A minibinder against a Bacteroidota N-acetyltransferase

A tyrosine near the end of a target helix is the landmark of this site, where side chains from two helices of the starting binder meet. The target is an N-acetyltransferase from Bacteroidota, possibly one domain of it, and the binder has 79 residues. All structures and binding effects here are computed, not measured.

Target sequence: MVRLRALEKTDLDFLYQLENDQSLWEVSETQAPFSHETLRSYLENAHLDIYEARQLRFVITYKDKAVGCIDLYDYNPKNNRASIGIALMDSFRGKGIAHSALQQLCNYAFSYLNIHQLIAYIPQDNLPSQKLFKNIGFLCIATLKDWLFFEGKYKNVLMYQYLKT

Starting binder: AREKIEEGLEILAKMREMPPDDPGLEELREEFKEKMEEAREEAGGDVELRWEAQDLDAEMLQVMFEQEERLEEMEEAAQ

Predicted complex (target, then binder):
């Protein structure tokens, strides 16, 4: 069963493992390993709500094990929009976990937070993520040229939008 | 702040017992939002109470997901 839960102070080692997984660095702003002290400081501020922090992170659990995170970020309350992102540990990909987590968070965002639209930024060469977000209900609305600089090369990013109906 | 958090817990418990298509659920979600906003304002800089409020917001997400699952089960049973 896939569930979302709040961050806990005991998630430090889990977050260290997830944030320093090099397979995720291409799709994030991560360019070097995070220290435990940096992540500990992040956890000390995780009690701030989405209106204060302009972001909200949940831990994804599968069979009671922390396997990833899913986020709302760049929350703009005046315009009722936010960006959404998801990261799973490599060994837990391909099991429908990301699809379930996205369904849950999108419903929460639209129905409880009254967010009107969600935006996802997906590298153009990340076809699995493109299919995942399309299957949830996102539509590609733009190509952002040379949006990422990674390993000496510029890469395009697709901007995906999900409007509340 | 402690009182508002307890009221939020009561709202969550009530919502779990209600039919998932009950129109009163939307009103309870709004009441829950108000209680959590009041709890955070009353807590001020009390970090522990703010963590408790954050935990309840995560529980609301779970309640909403459970309600969606129950609605789908009801629709499948009616087929």
């Amino acid at each position: 069963m896939v569930r979302l839960r709040a961050l806990e102070k005991t998630d430090l080692d889990f977050l260290y493992q997830l944030e320093n997984d090099q397979s995720l660095w291409e799709v994030s702003e991560t360019q070097a390993p995070f220290s435990h002290e940096t992540l500990r400081s992040y956890l000390e501020n995780a009690h701030l709500d989405i209106y204060e922090a302009r972001q909200l992170r949940f831990v994804i659990t599968y069979k009671d094990k922390a396997v990833g995170c899913i986020d709302l970020y760049d929350y703009n309350p005046k315009n009722n929009r936010a960006s959404i992102g998801i990261a799973l540990m490599d060994s837990f990909r391909g099991k429908g976990i990301a699809h379930s987590a996205l369904q849950q968070l999108c419903n929460y965002a639209f129905s409880y937070l009254n967010i009107h639209q969600l935006i996802a930024y997906i590298p153009q060469d990340n076809l699995p993520s493109q299919k995942l977000f399309k299957n949830i209900g996102f539509l590609c609305i733009a190509t952002l040229k040379d949006w990422l600089f990674f390993e000496g090369k510029y890469k395009n990013v697709l901007m995906y939008q999900y409007l509340k109906t | 702040a402690r009182e508002k958090i307890e009221e939020g817990l009561e709202i969550l418990a009530k919502m779990r017992e209600m039919p998932p298509d009950d129109p009163g659920l939307e009103e309870l979600r709004e009441e829950f939002k108000e209680k959590m906003e009041e709890a955070r304002e009353e807590a001020g800089g009390d970090v522990e109470l703010r963590w408790e409020a954050q935990d309840l917001d995560a529980e609301m997400l779970q309640v909403m997901f459970e309600q969606e699952e129950r609605l789908e089960e009801m629709e499948e049973a009616a087929q």

The landmark is target Tyr112. Binder helix 2 lies against it, while helix 3 runs from the target loop around His47, across a strand surface, to the helix bearing Gln104 and Tyr108. Each design alters the reference, the best binder so far, and is compared with it.

Design 1. F65T replaces a phenylalanine in binder helix 3 that rests on target Gln104. The substitution is predicted to improve binding greatly. Thr65 keeps that contact and adds a hydrogen bond, so a small hydroxyl side chain probably suits the glutamine amide better than a ring does. The binder's Asp57 backbone also bonds to target Tyr108 and its Glu69 pairs with target Arg3, while its Gln54 loses a bond to the target Ala46 backbone. This becomes the reference.

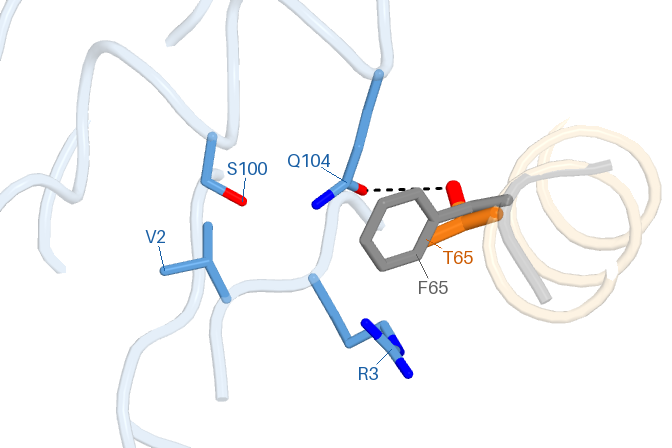
F65T, with the old side chain in gray, the new one in orange, and target Val2, Arg3, Ser100 and Gln104 in blue. These views use one predicted model apiece and draw its polar contacts as dashes; the text counts only contacts that most of the models share.

Design 2. R40L+E69K changes binder Arg40 in helix 2 and Glu69 in helix 3, which form salt bridges with target Asp49 and Arg3, respectively. For this binder, the pair is expected to hinder binding. Leu40 still touches Asp49 but cannot complement its charge, and Lys69 has no lasting partner. Either lost bridge could contribute, and neither substitution is kept.

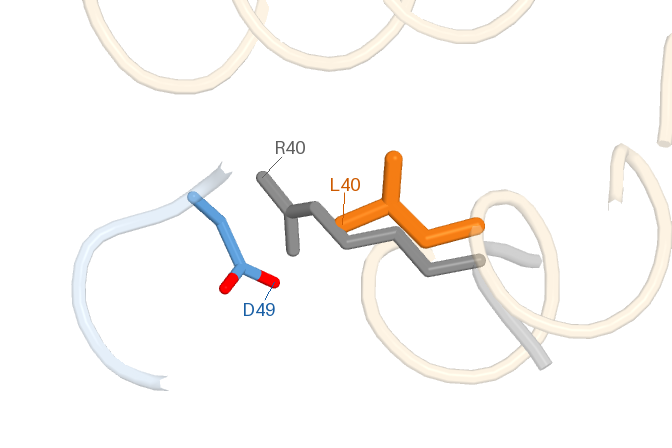
R40L beside target Asp49.

Design 3. R40K substitutes the same arginine, paired with target Asp49, on its own. As far as modelled binding goes, it is about neutral. Lys40 preserves the salt bridge, suggesting that positive charge matters more here than the shape of the group carrying it. Binder Glu48 also pairs with target Lys9, without evident benefit. The reference keeps Arg40.

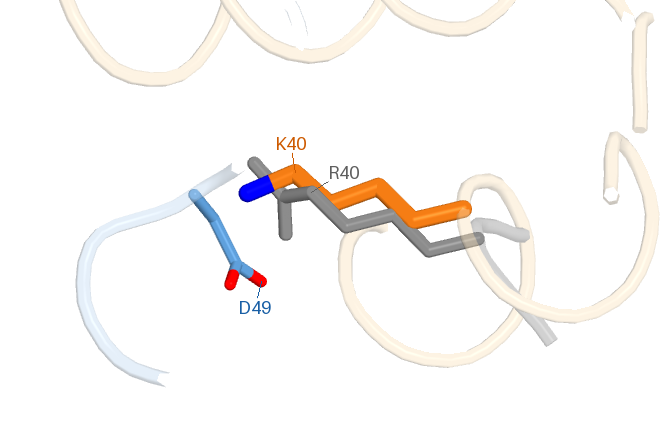
R40K beside target Asp49.

Design 4. F32N+R50F alters binder Phe32, which leans on target Tyr112, and Arg50, which lies against target His47 and pairs with Glu52. Binding-wise, the variant is predicted to be severely impaired. It has no reliable bound structure to inspect. Lost aromatic packing at position 32 or a ring beside the acidic Glu52 might be responsible, and the pair is dropped.

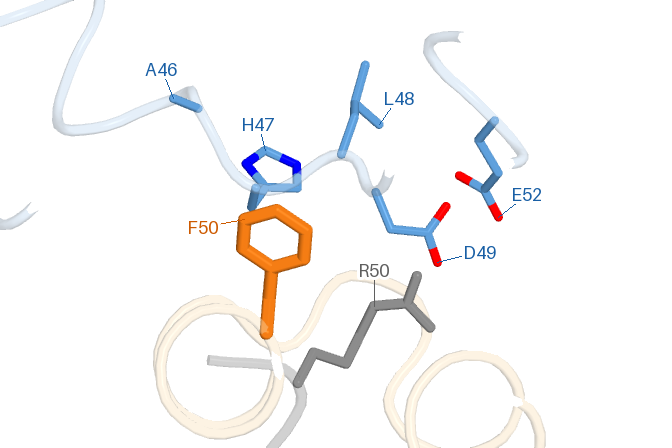
R50F with target Ala46, His47, Leu48, Asp49 and Glu52.

Design 5. R50Q changes only the binder arginine that meets target His47 and Glu52. The predicted outcome is a loss of affinity. Gln50 still touches His47, now joined by binder Gln54, but the salt bridge is gone. That may explain the cost in this particular setting. The reference stands.

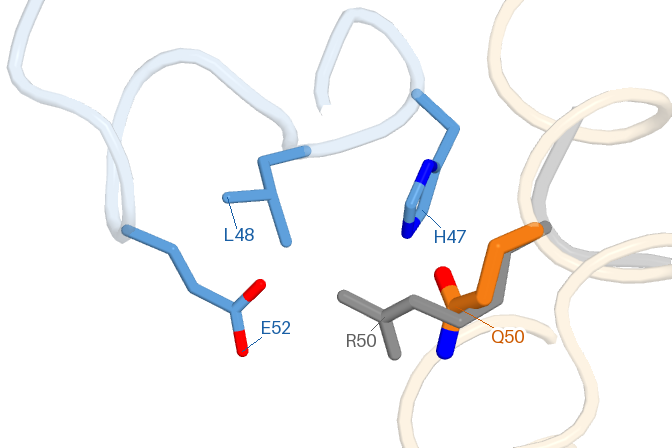
R50Q with target His47, Leu48 and Glu52.

Design 6. K33F+M64S+E69Y replaces binder Lys33, which lies on target Tyr112 and bonds to its backbone; Met64, which contacts target Asn107, Tyr108 and Tyr112; and Glu69, the partner of target Arg3. Together they sharply weaken computed binding, and the binder cannot be placed with confidence. Phenylalanine lacks lysine's hydrogen-bond donor, serine lacks methionine's reach, and tyrosine is uncharged. Their effects cannot be separated, and none is retained.

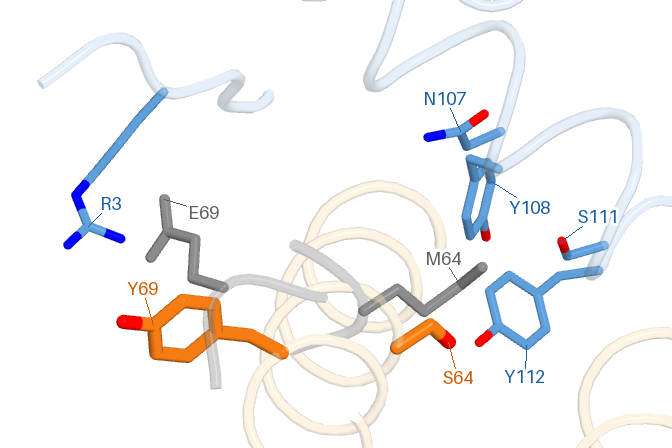
M64S+E69Y with target Arg3, Asn107, Tyr108, Ser111 and Tyr112.

Design 7. A58P sits in the middle of binder helix 3, where the alanine touches target Ala6. In this binder, it is expected to hinder binding severely. No dependable binding mode emerges. Proline has no backbone NH and probably distorts the helix that carries most of the interface, so Ala58 stays.

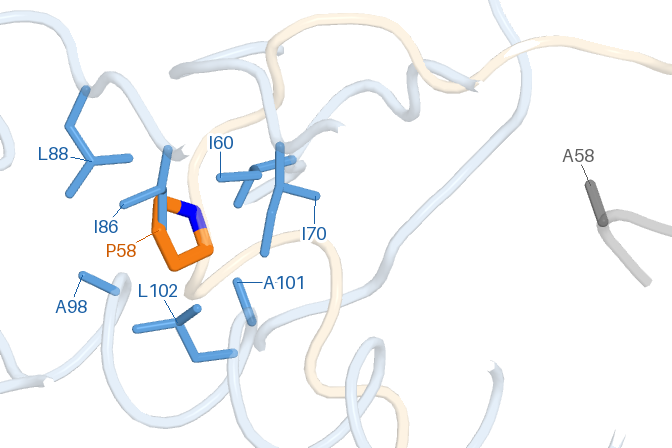
A58P overlaid on the reference pose, with target Ile60, Ile70, Ile86, Leu88, Ala98, Ala101 and Leu102.

Design 8. R50I+A58Q+L61I changes binder Arg50, by target His47 and Glu52; Ala58, on target Ala6; and Leu61, nestled among target Leu4, Phe58 and Tyr108. For predicted binding, the combination is highly detrimental, leaving the complex uncertain. Glutamine may crowd position 58, and isoleucine's branch near the backbone may fit poorly at 61, but the charge at 50 is lost too. All are discarded.

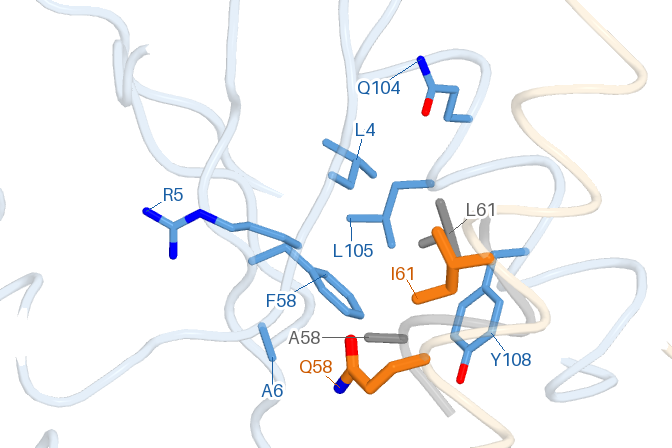
A58Q+L61I with target Leu4, Arg5, Ala6, Phe58, Gln104, Leu105 and Tyr108.

Design 9. R50Q+T65Q+E69Q puts glutamine at binder positions that engage target His47 and Glu52, Gln104, and Arg3, respectively. The variant's modelled binding is badly impaired, with no trustworthy placement. R50Q alone costs less, so lengthening residue 65 or neutralizing residue 69 probably adds to the damage. The reference is unchanged.

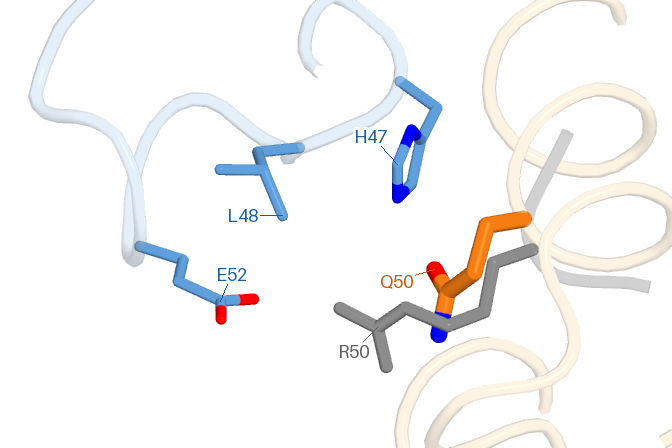
R50Q with target His47, Leu48 and Glu52.

Design 10. F32M+L61P+E69R replaces binder Phe32, on target Tyr112; Leu61, on target Leu4, Phe58 and Tyr108; and Glu69, paired with target Arg3. The prediction is a large loss of affinity, without a settled complex. A mid-helix proline replacing a well-packed leucine is a plausible cause, though the lost ring and reversed charge may also count. The set is not kept.

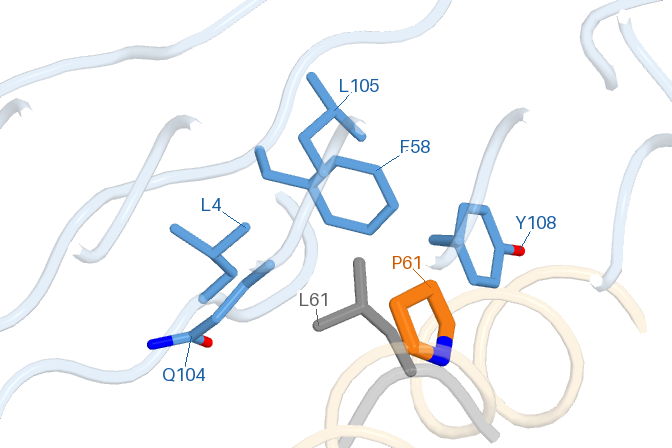
L61P overlaid on the reference pose, with target Leu4, Phe58, Gln104, Leu105 and Tyr108.

Design 11. M64T changes just the binder methionine spanning target Asn107, Tyr108 and Tyr112. It greatly weakens predicted binding, and no convincing docked arrangement remains. Threonine, like the serine in design 6, is short and polar, which suggests that this stretch of target helix needs a long nonpolar side chain. Met64 stays.

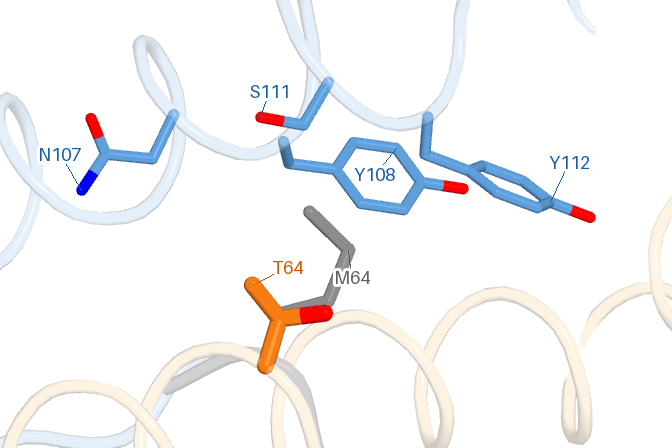
M64T with target Asn107, Tyr108, Ser111 and Tyr112.

Design 12. R29D+E30K reverses two charges in binder helix 2, where Arg29 grazes target Ser111 and Tyr112 and Glu30 brushes target Asn114. For this binder, the swap is computed to hinder binding strongly. Asp29 stays in marginal contact and Lys30 has no consistent partner, changes too small to explain the result. The pair is set aside.

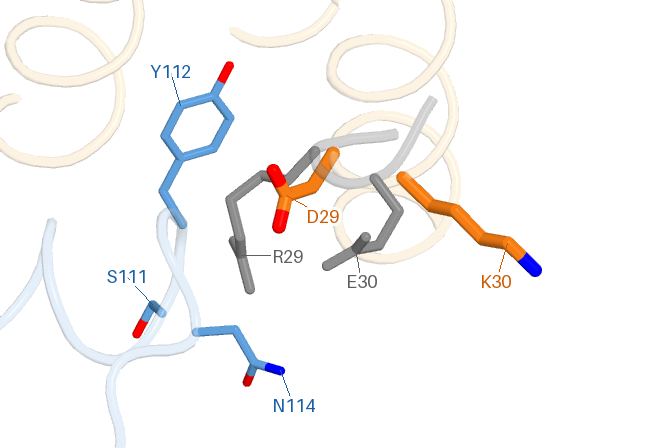
R29D+E30K with target Ser111, Tyr112 and Asn114.

Design 13. A58L enlarges the binder alanine resting on target Ala6. As far as expected binding goes, it is detrimental. Leu58 reaches target Phe58 as well, but binder Trp51 loses touch with target Ala46. The extra bulk may nudge the helix out of place, and alanine is retained.

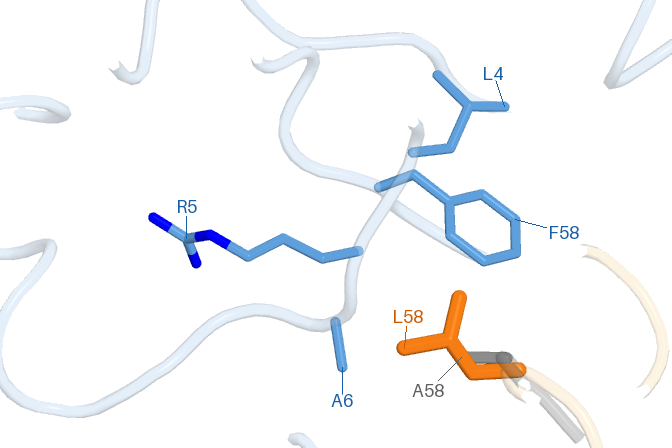
A58L with target Leu4, Arg5, Ala6 and Phe58.

Design 14. W51F+Q54N shrinks binder Trp51, which lies on target Lys9, Ala46 and His47, and Gln54, which only skims the target's Ala46 to Asp49 loop and Leu56. Binding-wise, the variant is predicted to be improved. Phe51 keeps the same partners, and Asn54 hydrogen-bonds to the backbone of Ala46 and His47. The smaller pair may fit the loop more closely, though neither is tested alone. Binder Ala58 gains target Arg5, while binder Asp55 comes near the like-charged target Glu8, and the bonds that design 1 added to Tyr108 and Arg3 disappear. This becomes the reference.

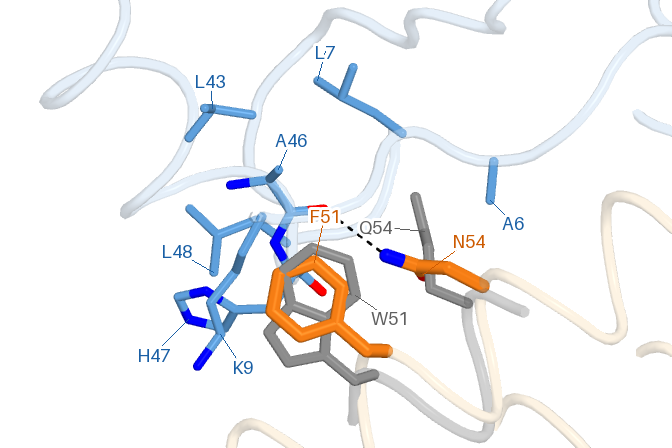
W51F+Q54N with target Ala6, Leu7, Lys9, Leu43, Ala46, His47 and Leu48.

Design 15. E48D+R50G+D57N alters binder Glu48, which has no steady target partner; Arg50, on target His47 and Glu52; and Asp57, hydrogen-bonded to target Tyr112. The predicted outcome is a gain of affinity. Asp48 remains unpaired, Gly50 gives up the salt bridge and hardly reaches His47, and Asn57 keeps its bond. Binder Arg40 and Asn54 gain bonds to the backbone of target His47 and Leu48, respectively. Removing the side chain at 50 may let the loop approach in a way glutamine does not, but credit belongs to the whole set, which becomes the reference.

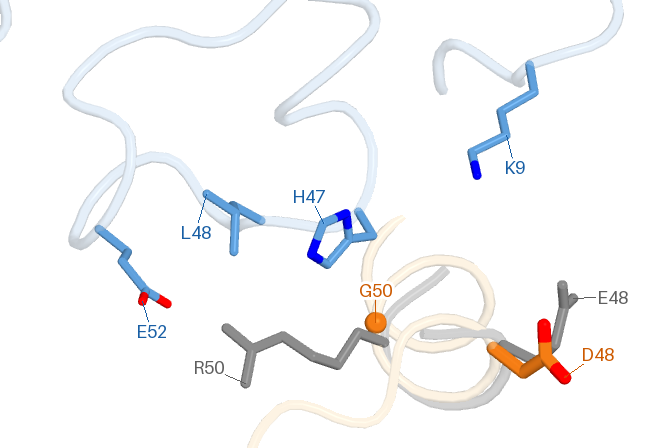
E48D+R50G with target Lys9, His47, Leu48 and Glu52.

Design 16. N54D+L61A replaces binder Asn54, bonded to the backbone of target Ala46, His47 and Leu48, and Leu61, seated on target Leu4, Phe58 and Tyr108. The pair is predicted to weaken binding drastically, and its position on the target is unresolved. Aspartate cannot donate hydrogen bonds to backbone carbonyls, and alanine would leave a hydrophobic gap. Either could explain the loss, and neither is kept.

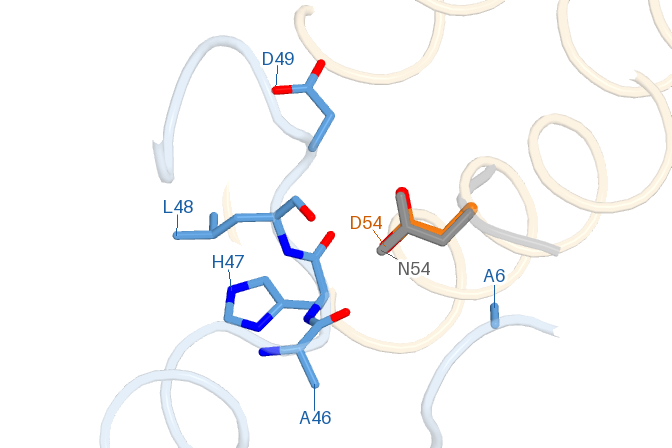
N54D overlaid on the reference pose, with target Ala6, Ala46, His47, Leu48 and Asp49.

Design 15 is the best overall, carrying E48D+R50G+W51F+Q54N+D57N+F65T. It is predicted to bind far better than the starting binder, with a confidently modelled interface.

Final binder: AREKIEEGLEILAKMREMPPDDPGLEELREEFKEKMEEAREEAGGDVDLGFEANDLNAEMLQVMTEQEERLEEMEEAAQ

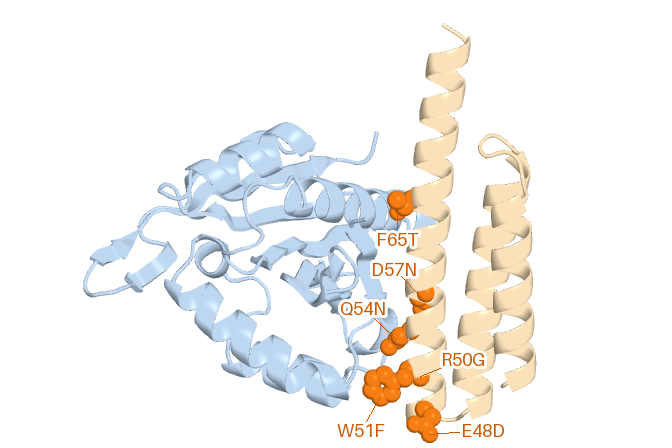
The final complex, with the target in pale blue, the binder in pale orange, and side chains that differ from the start as orange spheres.

The predictions favor an unbroken helix 3 with a nonpolar center: a long Met64 against target Tyr108 and Tyr112, Leu61 on target Leu4 and Phe58, and a small Ala58 over target Ala6. Beside target Gln104, they prefer a small polar Thr65 to phenylalanine. The best model surrounds target Tyr112 with binder Arg29, Phe32, Lys33, Asn57, Met60 and Met64. At the target's His47 loop, it uses an aromatic residue at binder position 51, a short amide at 54 to bond with the backbone, and a positive charge at 40 for target Asp49. The evidence for Leu61, Phe32, Lys33, Phe51 and Asn54 comes from combined substitutions and is less direct.

The salt bridges to target Glu52 and Arg3 appear dispensable in a suitable background, since the best design has neither. The predictions argue against proline in helix 3, bulk at binder position 58, short polar residues at 64, and reversing the charges at 29 and 30 together.